Interviewer: The target is uridine kinase: MDHHLLVEHLRQLKQGNAIEIPEYDYTEHNRKTTTKHFEPKKIIILEGILLLTDENIRNEINVSIFVDAPLDICFIRRLQRDMVERGRSMESVISQYRKTVRPMFLQFIEPSKQYADIIVQKVAKTVLPLIFLKHKLSNY

The starting minibinder is: MEFEIDDDDPEDLEEILNDGGTIVAIEEDDDSISLYFEDDDEPVTIPLPGIDDPEIVQINVVVIEADDVNRIRV

Predicted starting complex, target first:
Amino acid sequence: MDHHLLVEHLRQLKQGNAIEIPEYDYTEHNRKTTTKHFEPKKIIILEGILLLTDENIRNEINVSIFVDAPLDICFIRRLQRDMVERGRSMESVISQYRKTVRPMFLQFIEPSKQYADIIVQKVAKTVLPLIFLKHKLSNY
Amino acid sequence: MEFEIDDDDPEDLEEILNDGGTIVAIEEDDDSISLYFEDDDEPVTIPLPGIDDPEIVQINVVVIEADDVNRIRV
């Protein structure tokens, strides 16, 4: 991910300038990436799970929303989906979780929650979502 | 970022971590946004201060399936 380009694009949008967003075309090998034209809008949604890890990106964000799903629930859902729907072995799902998913979450994603303005607490289907409005938890 | 997983990872990192929530719709108002999650009956409405124009709102979720939002996917 090129965070320097993203910061520049966010700054241009704040100045009222349109940007050209890089895109990748999976069907065209050896082709240069295409771009998408994006005009500034009153509200711009910036979607990404690693964005709060970068201070330069955080400085350009007005409101940050962290959707917090318990990691054990996420793992259980992934195990069920991947084994039942995608035919993966339990060993493969567990290996990926231990090797990649959990380390990435603990090292980069969970610590970035301290920078969020709003935390949306996701729970199981049988329990209504809990949200924590504005003013992040101060001791994180 | 010095951590490089795009070329060697069979799955997008966003997909790996998306088991907690998929947003299927976002409604924008002058002073709020409402997030509609796939398996929830009620949206989550988040007030926005509305001080800046444009207002950059970052959401750390993985998948927004609705095609009708002003968003930059990273």
């Amino acid at each position: 991910m090129d965070h320097h380009l993203l910061v520049e694009h966010l700054r241009q949008l704040k100045q009222g300038n349109a940007i050209e967003i890089p895109e990748y075309d999976y069907t065209e090998h050896n082709r240069k990436t295409t771009t998408k034209h994006f005009e500034p809008k009153k509200i711009i949604i910036l979607e990404g799970i690693l964005l709060l890890t970068d201070e330069n990106i955080r400085n350009e964000i007005n409101v940050s929303i962290f959707v917090d799903a318990p990691l054990d629930i996420c793992f259980i859902r992934r195990l069920q989906r991947d084994m039942v729907e995608r035919g993966r072995s339990m060993e493969s799902v567990i290996s990926q979780y231990r090797k990649t998913v959990r380390p990435m979450f603990l090292q980069f994603i969970e610590p970035s929650k301290q920078y969020a303005d709003i935390i949306v607490q996701k729970v199981a289907k049988t329990v209504l979502p809990l949200i924590f409005l504005k003013h992040k938890l101060s001791n994180y | 970022m010095e951590f490089e997983i795009d070329d060697d990872d069979p799955e997008d990192l966003e997909e790996i971590l998306n088991d907690g929530g998929t947003i299927v719709a976002i409604e924008e108002d002058d002073d709020s946004i409402s997030l509609y999650f796939e398996d929830d009956d009620e949206p989550v409405t988040i007030p926005l201060p509305g001080i800046d124009d444009p207002e950059i709102v970052q959401i750390n979720v993985v998948v927004i399936e609705a095609d009708d939002v002003n968003r930059i996917r990273v």

Where do they meet?

Designer: Binder residues 55 to 60 form a strand between two largely hydrophobic target strands, around Ile44 and Ile65. A binder helix lies against target Ile49, Met104 and a patch of arginines. All structures and binding changes here are computed predictions, not measurements.

Interviewer: The first candidate is p.Asp40Glu/p.Val57Met. Asp40 forms a salt bridge with target Lys122; Val57 pairs with the backbone of target Ile44 and Leu46. Is it a weaker or stronger partner?

Designer: Much weaker, the model predicts, with no reliable placement. Methionine may fit poorly between the strands, but either substitution could be responsible.

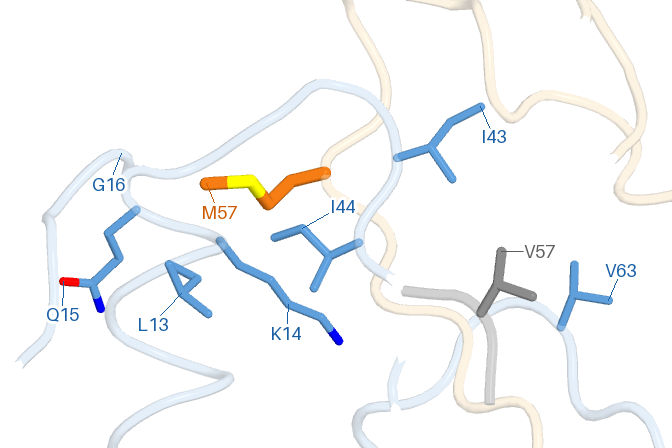
p.Val57Met overlaid on the starting pose near target Ile43, Ile44 and Val63, with the old side chain gray, the new orange and target residues blue. Dashes in these pictures mark polar contacts in a single prediction; a bond that most other predictions lack is treated as absent in the text.

Interviewer: In p.Ile56Asn/p.Asn60Met, Ile56 nestles among target Leu10, Ile44, Leu46 and Ile61, while Asn60 hydrogen-bonds to target Ile65 and Val67. Does this at least match the baseline?

Designer: No, it is predicted to fall short, and its position is uncertain. Polar asparagine probably suits that greasy pocket badly, and methionine lacks Asn60's hydrogen-bonding amide.

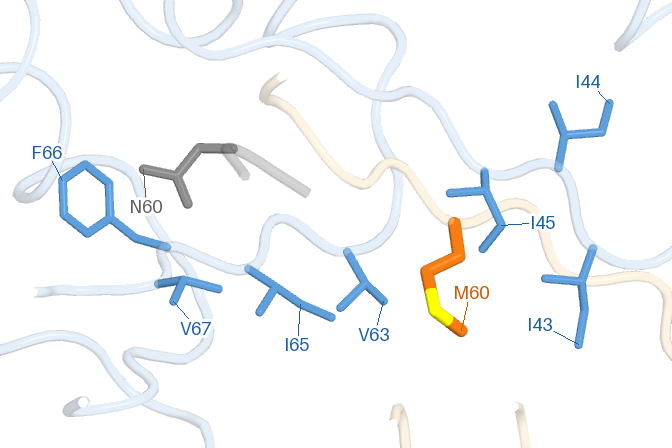
p.Asn60Met overlaid on the starting pose near target Ile65, Phe66 and Val67.

Interviewer: Glu15 pairs with target Arg86, and Asn70 touches target Lys41 and Ile45. Does p.Glu15Leu/p.Asn70Ala reduce affinity?

Designer: Yes, predicted affinity drops sharply, and no dependable pose emerges. Losing a charge beside the arginines and a polar side chain in the loop could both contribute.

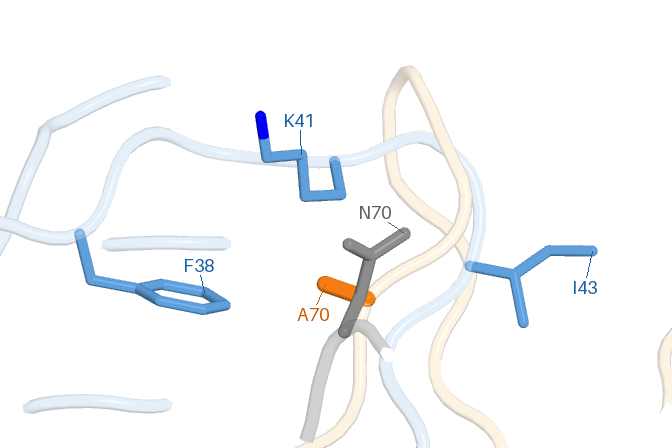
p.Asn70Ala beside target Phe38, Lys41 and Ile43.

Interviewer: Phe3 has no consistent contact, and Asp30 bridges to target Lys42. How does p.Phe3Ile/p.Asp30Tyr change affinity?

Designer: It lowers it in the model. Ile3 reaches target Phe108, but Tyr30 only grazes Lys42. The lost salt bridge may outweigh the new packing.

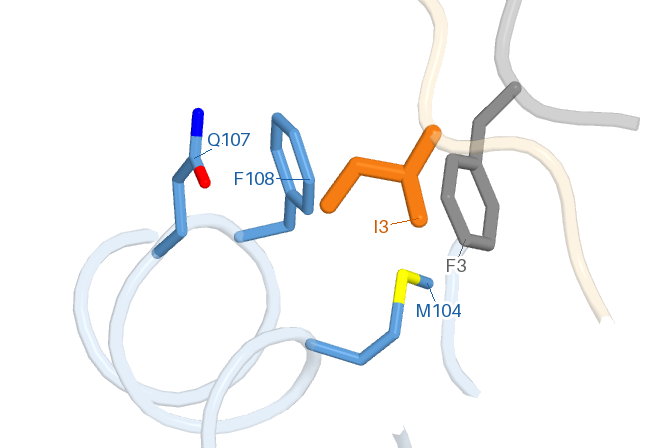
p.Phe3Ile beside target Met104, Gln107 and Phe108.

Interviewer: Asp52 hydrogen-bonds to target Asn62. Glu55 rests against that residue and pairs with the backbone of target Lys42 and Ile44. Is p.Asp52Ser/p.Glu55Met a gain, a loss or neutral?

Designer: A large predicted gain, so it becomes the baseline. Ser52 lets go of the target, Met55 keeps the glutamate's contacts, and binder Asn60 adds a backbone bond to target Val67. Shedding two charges beside hydrophobic strands may help, though I cannot credit either alone.

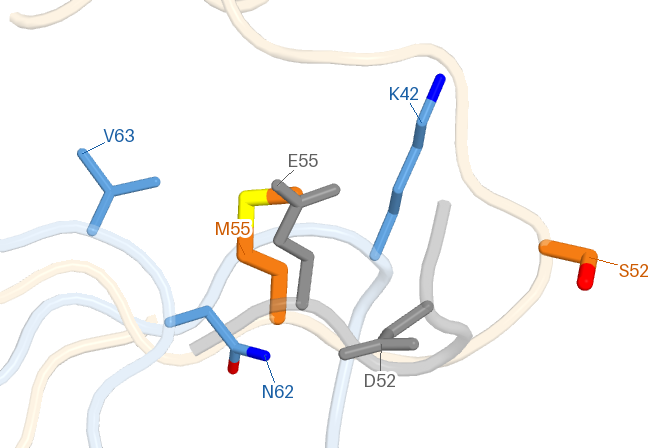
p.Asp52Ser/p.Glu55Met beside target Lys42, Asn62 and Val63.

Interviewer: Next, p.Glu28Gln/p.Met55Lys changes that methionine and a glutamate lying against target Ile43. Weaker or stronger?

Designer: Weaker, by prediction. Both positions keep their contacts, but binder Pro54 and Asn70 lose their links to target Pro40 and Lys41, respectively. A positive charge near target Lys42 may be unwelcome.

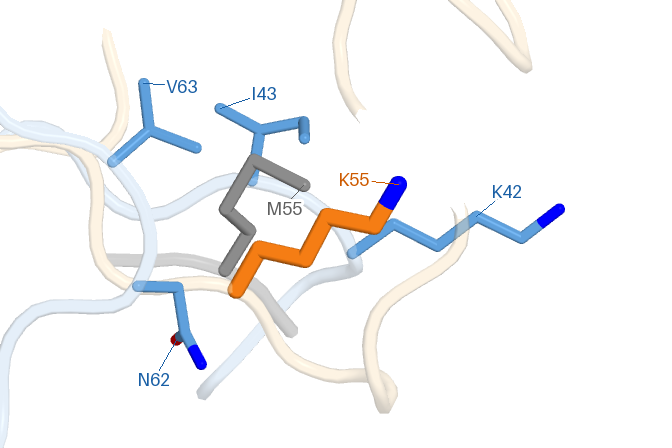
p.Met55Lys beside target Lys42, Asn62 and Val63.

Interviewer: In p.Met1Ala/p.Ile59Tyr, Met1 has no lasting contact, while Ile59 sits against target Ile45 and Ile65. Does this clear the baseline's bar?

Designer: No, it is expected to fall far short. Tyr59 retains those neighbors and adds a backbone bond to target Gly48, but binder Leu17 leaves target Val101 and Met104. The bulky ring may be disturbing the wider fit.

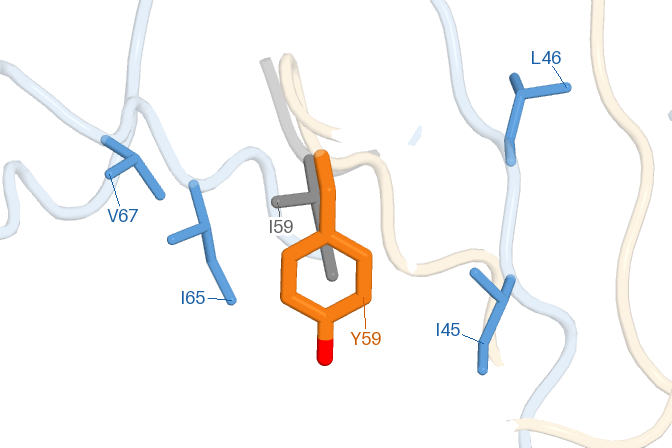
p.Ile59Tyr beside target Ile45, Leu46 and Ile65.

Interviewer: Ile56 fills its hydrophobic pocket, and Ile64 touches target Glu47. Does p.Ile56Met/p.Ile64His reduce affinity?

Designer: Yes, steeply, according to the model. The binder shifts, Met56 misses target Leu46, and His64 makes no stable contact. The pocket may need isoleucine's branched shape as well as its hydrophobicity, though neither substitution at 56 comes alone.

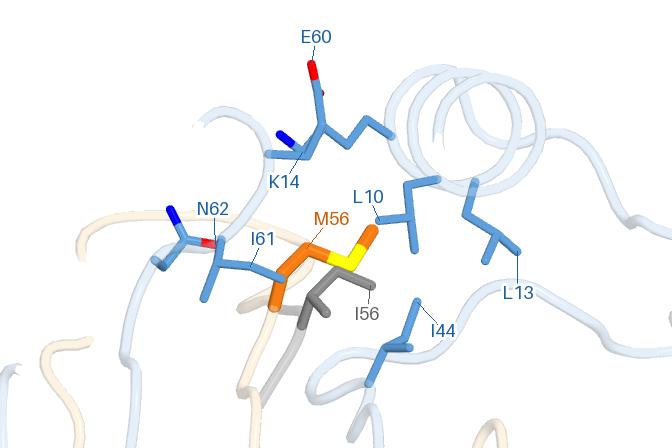
p.Ile56Met beside target Leu10, Ile44 and Ile61.

Interviewer: Leu13 touches target Met104; Leu17, target Ile49, Val101 and Met104; and Pro54, target Lys14, Gly16 and Pro40. What does p.Leu13Gln/p.Leu17Met/p.Pro54Tyr do to affinity?

Designer: It leaves predicted affinity about unchanged, so the baseline stays. Gln13 hydrogen-bonds to the backbone of target Ile49, Met17 lies along target residues 47 to 49, and Tyr54 adds target Lys41 and Lys42. New contacts perhaps offset those lost.

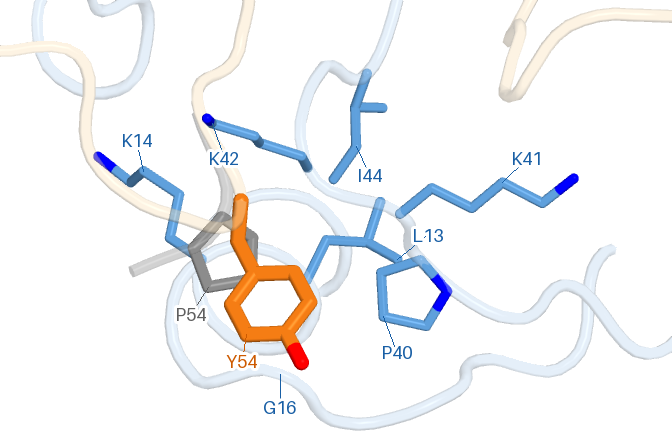
p.Pro54Tyr beside target Lys14, Pro40, Lys41 and Lys42.

Interviewer: Glu28 rests on target Ile43, and Asp41 brushes target Lys125. How would you label p.Glu28Met/p.Asp41Ala?

Designer: A predicted loss. Met28 adds target Ile45 and Ala41 has no regular partner, while the binder helix loses contact with target Cys74, Val101 and Met104. The local contacts do not explain this, although both candidates replacing Glu28 fare worse.

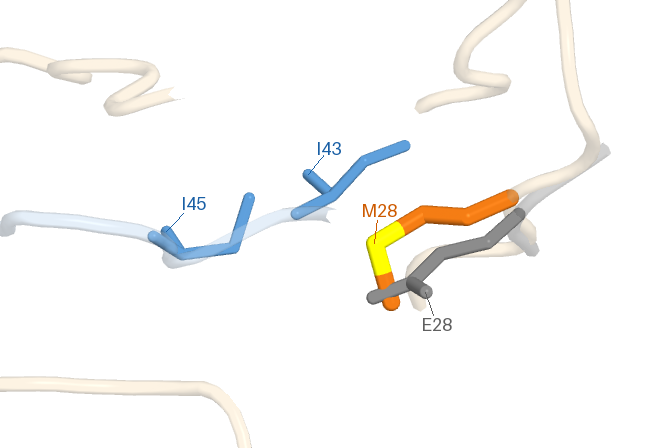
p.Glu28Met beside target Ile43 and Ile45.

Interviewer: Glu11 now only skims target Arg88 and Gln96, and Pro54 lies against target Lys14, Gly16 and Pro40. Is p.Glu11Asp/p.Pro54Gln weaker or stronger?

Designer: Far weaker in the prediction. Asp11 meets target Tyr26, and Gln54 trades all of proline's partners for target Lys42. A ring may suit that surface better than a flexible polar chain.

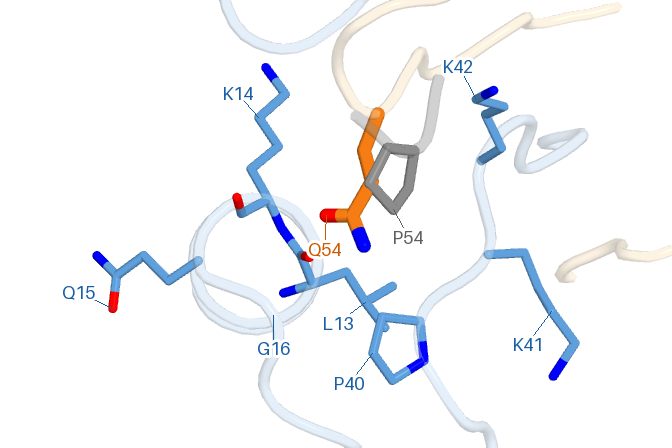
p.Pro54Gln beside target Lys14, Gly16, Pro40 and Lys42.

Interviewer: Take p.Leu17Phe/p.Gly21Tyr/p.Pro54Phe. Leu17 and Pro54 sit as before, and Gly21 is just within reach of target Arg77. Is it at least as good as the baseline?

Designer: No, its computed binding is weaker. Phe17 adds target Phe105 and Ile109, Tyr21 spreads over target Ala69, Cys74, Arg77 and Lys122, and Phe54 keeps target Lys14 and Pro40. Yet binder Asn60 loses its backbone bond to target Val67, so the added bulk may strain the strand pairing.

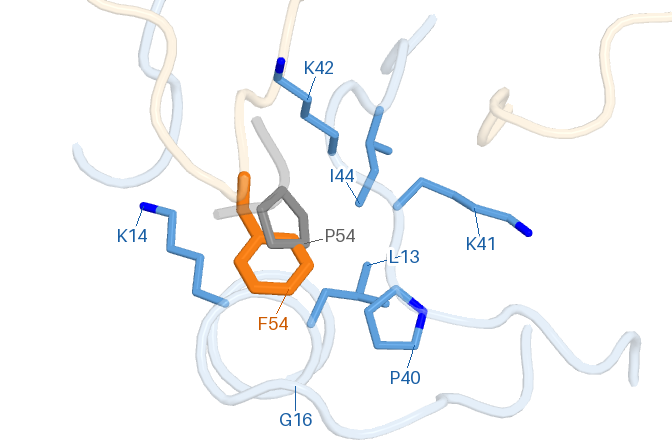
p.Pro54Phe beside target Lys14, Pro40 and Lys41.

Interviewer: Glu11 is peripheral, and Ile26 touches target Ile45. Gln58 lies among target Leu46, Leu52, Ile61 and Ser64, hydrogen-bonding to the backbone of target Gly48. Does p.Glu11Lys/p.Ile26Val/p.Gln58Met reduce affinity?

Designer: Yes, modelled affinity decreases. Lys11 finds no partner, Val26 keeps Ile45, and Met58 loses the Gly48 bond and Leu46 contact. Those losses may matter, as may placing lysine near target arginines.

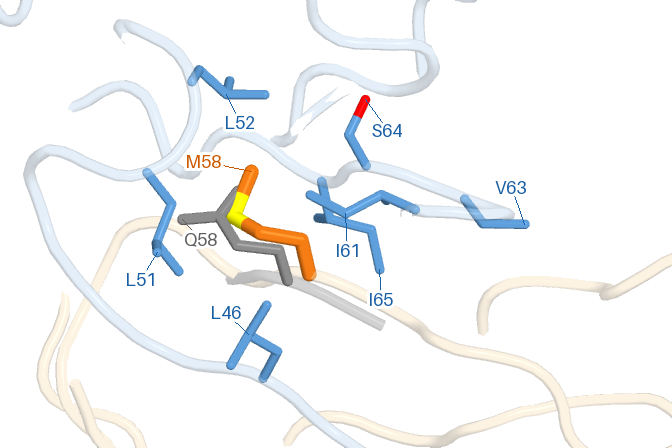
p.Gln58Met beside target Leu46, Leu52, Ile61 and Ser64.

Interviewer: Leu13 touches target Met104; Val57, target Ile43, Ile45 and Ile65; and Val74, target Leu6 and Leu51. How does p.Leu13Phe/p.Val57Leu/p.Val74Gln affect affinity?

Designer: The predicted value hardly moves. Phe13 adds target Leu50, Leu57 loses Ile45 but stays paired, and Gln74 keeps valine's contacts. Preserving the backbone bonds probably helps these substitutions fit.

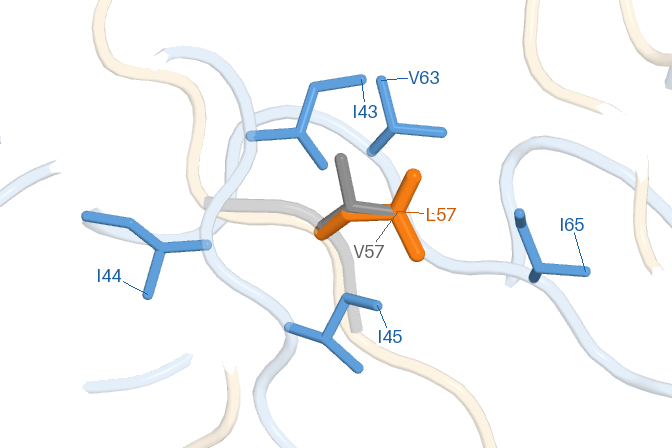
p.Val57Leu beside target Ile43, Ile45 and Ile65.

Interviewer: p.Glu14Arg/p.Gln58Glu changes a glutamate touching target Ile49 and the glutamine bonded to target Gly48. Gain, loss or neutral?

Designer: Neutral, in the model. Arg14 forms a salt bridge with target Glu47, while Glu58 keeps Leu46 but loses the Gly48 bond. Either the effects cancel or that bond is dispensable.

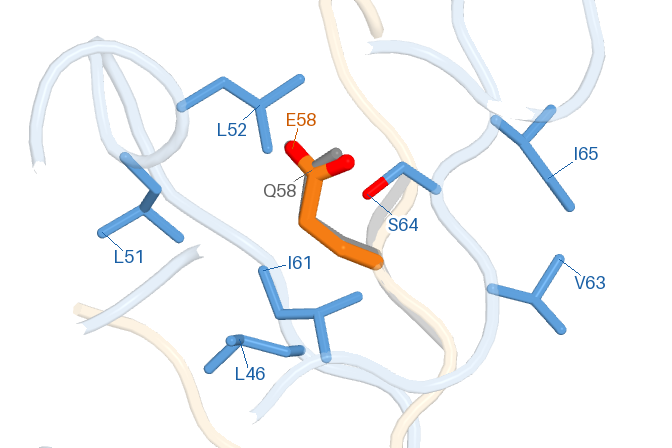
p.Gln58Glu beside target Leu46, Leu52 and Ile61.

Interviewer: In p.Asn18Glu/p.Gln58His, Asn18 touches target Ile49, and Gln58 has the same pocket and Gly48 bond. Weaker or stronger?

Designer: Stronger, the prediction says, and both substitutions join the baseline. Glu18 forms salt bridges with target Arg81 and Arg86. His58 retains glutamine's contacts and adds a hydrogen bond to target Ser64. Charge matching and the extra bond are both plausible contributors.

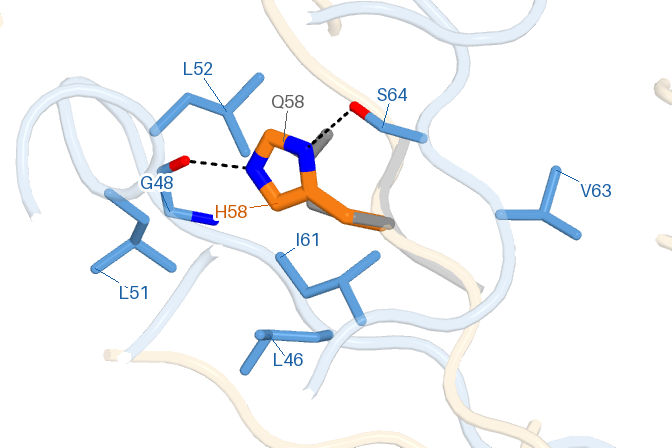
p.Gln58His beside target Leu46, Gly48 and Ser64.

Interviewer: Asp9 has no persistent contact, Leu17 now touches only target Ile49, and Gly20 grazes target Ala69, Cys74, Arg77 and Lys122. Does p.Asp9Gln/p.Leu17Gln/p.Gly20Val match the baseline?

Designer: Yes, and it is predicted to surpass it, so all three carry forward. Gln9 stays free, Gln17 keeps Ile49, and Val20 reaches target Val67. Binder Glu18 also hydrogen-bonds with target Arg77. Valine may fill space that glycine leaves empty, but its contribution is not isolated.

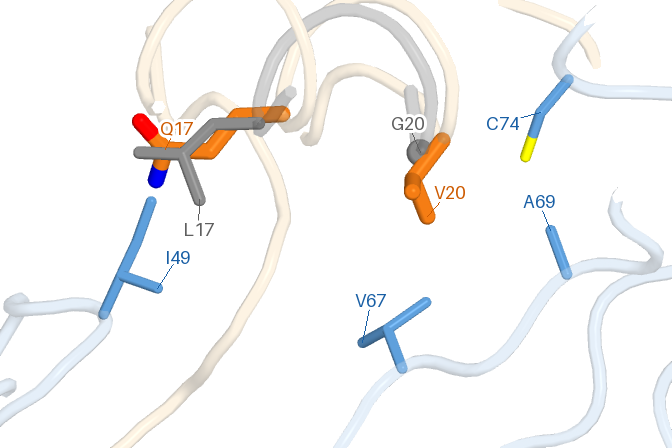
p.Leu17Gln/p.Gly20Val beside target Ile49, Val67, Ala69 and Cys74.

Interviewer: Which design comes out best overall?

Designer: That one, p.Asp9Gln/p.Leu17Gln/p.Asn18Glu/p.Gly20Val/p.Asp52Ser/p.Glu55Met/p.Gln58His. Its interface is confidently modelled, and it is predicted to bind far better than the start. Its sequence is: MEFEIDDDQPEDLEEIQEDVGTIVAIEEDDDSISLYFEDDDEPVTIPLPGISDPMIVHINVVVIEADDVNRIRV

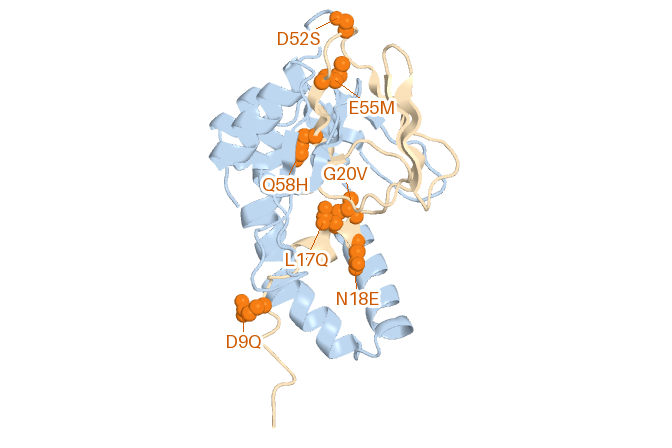
The whole final complex, with the target pale blue, the binder pale orange and side chains that differ from the start as orange spheres.

Interviewer: What does this target want from a binder?

Designer: The predictions favor a binder strand at 55 to 60 paired with both target strands. They prefer uncharged methionine at 55, branched hydrophobic residues at 56, 57 and 59, and hydrogen-bonding side chains at 58 and 60, here histidine and asparagine. Binder residues 70 to 74 add backbone bonds to target Ile45 and Glu47.

On the binder helix, they favor acids at 15, 18 and 19 facing target Arg78, Arg81 and Arg86, with hydrophobic packing from Ile16 and Val20. Positions 13 and 17 appear more tolerant.

They argue against lysine at 55, methionine at 56 or 57, tyrosine at 59, glutamine at 54, and stripping acids that face target lysines or arginines. Extra contacts alone do not reliably improve predicted binding. Because every candidate combines substitutions, each single-position preference remains an inference.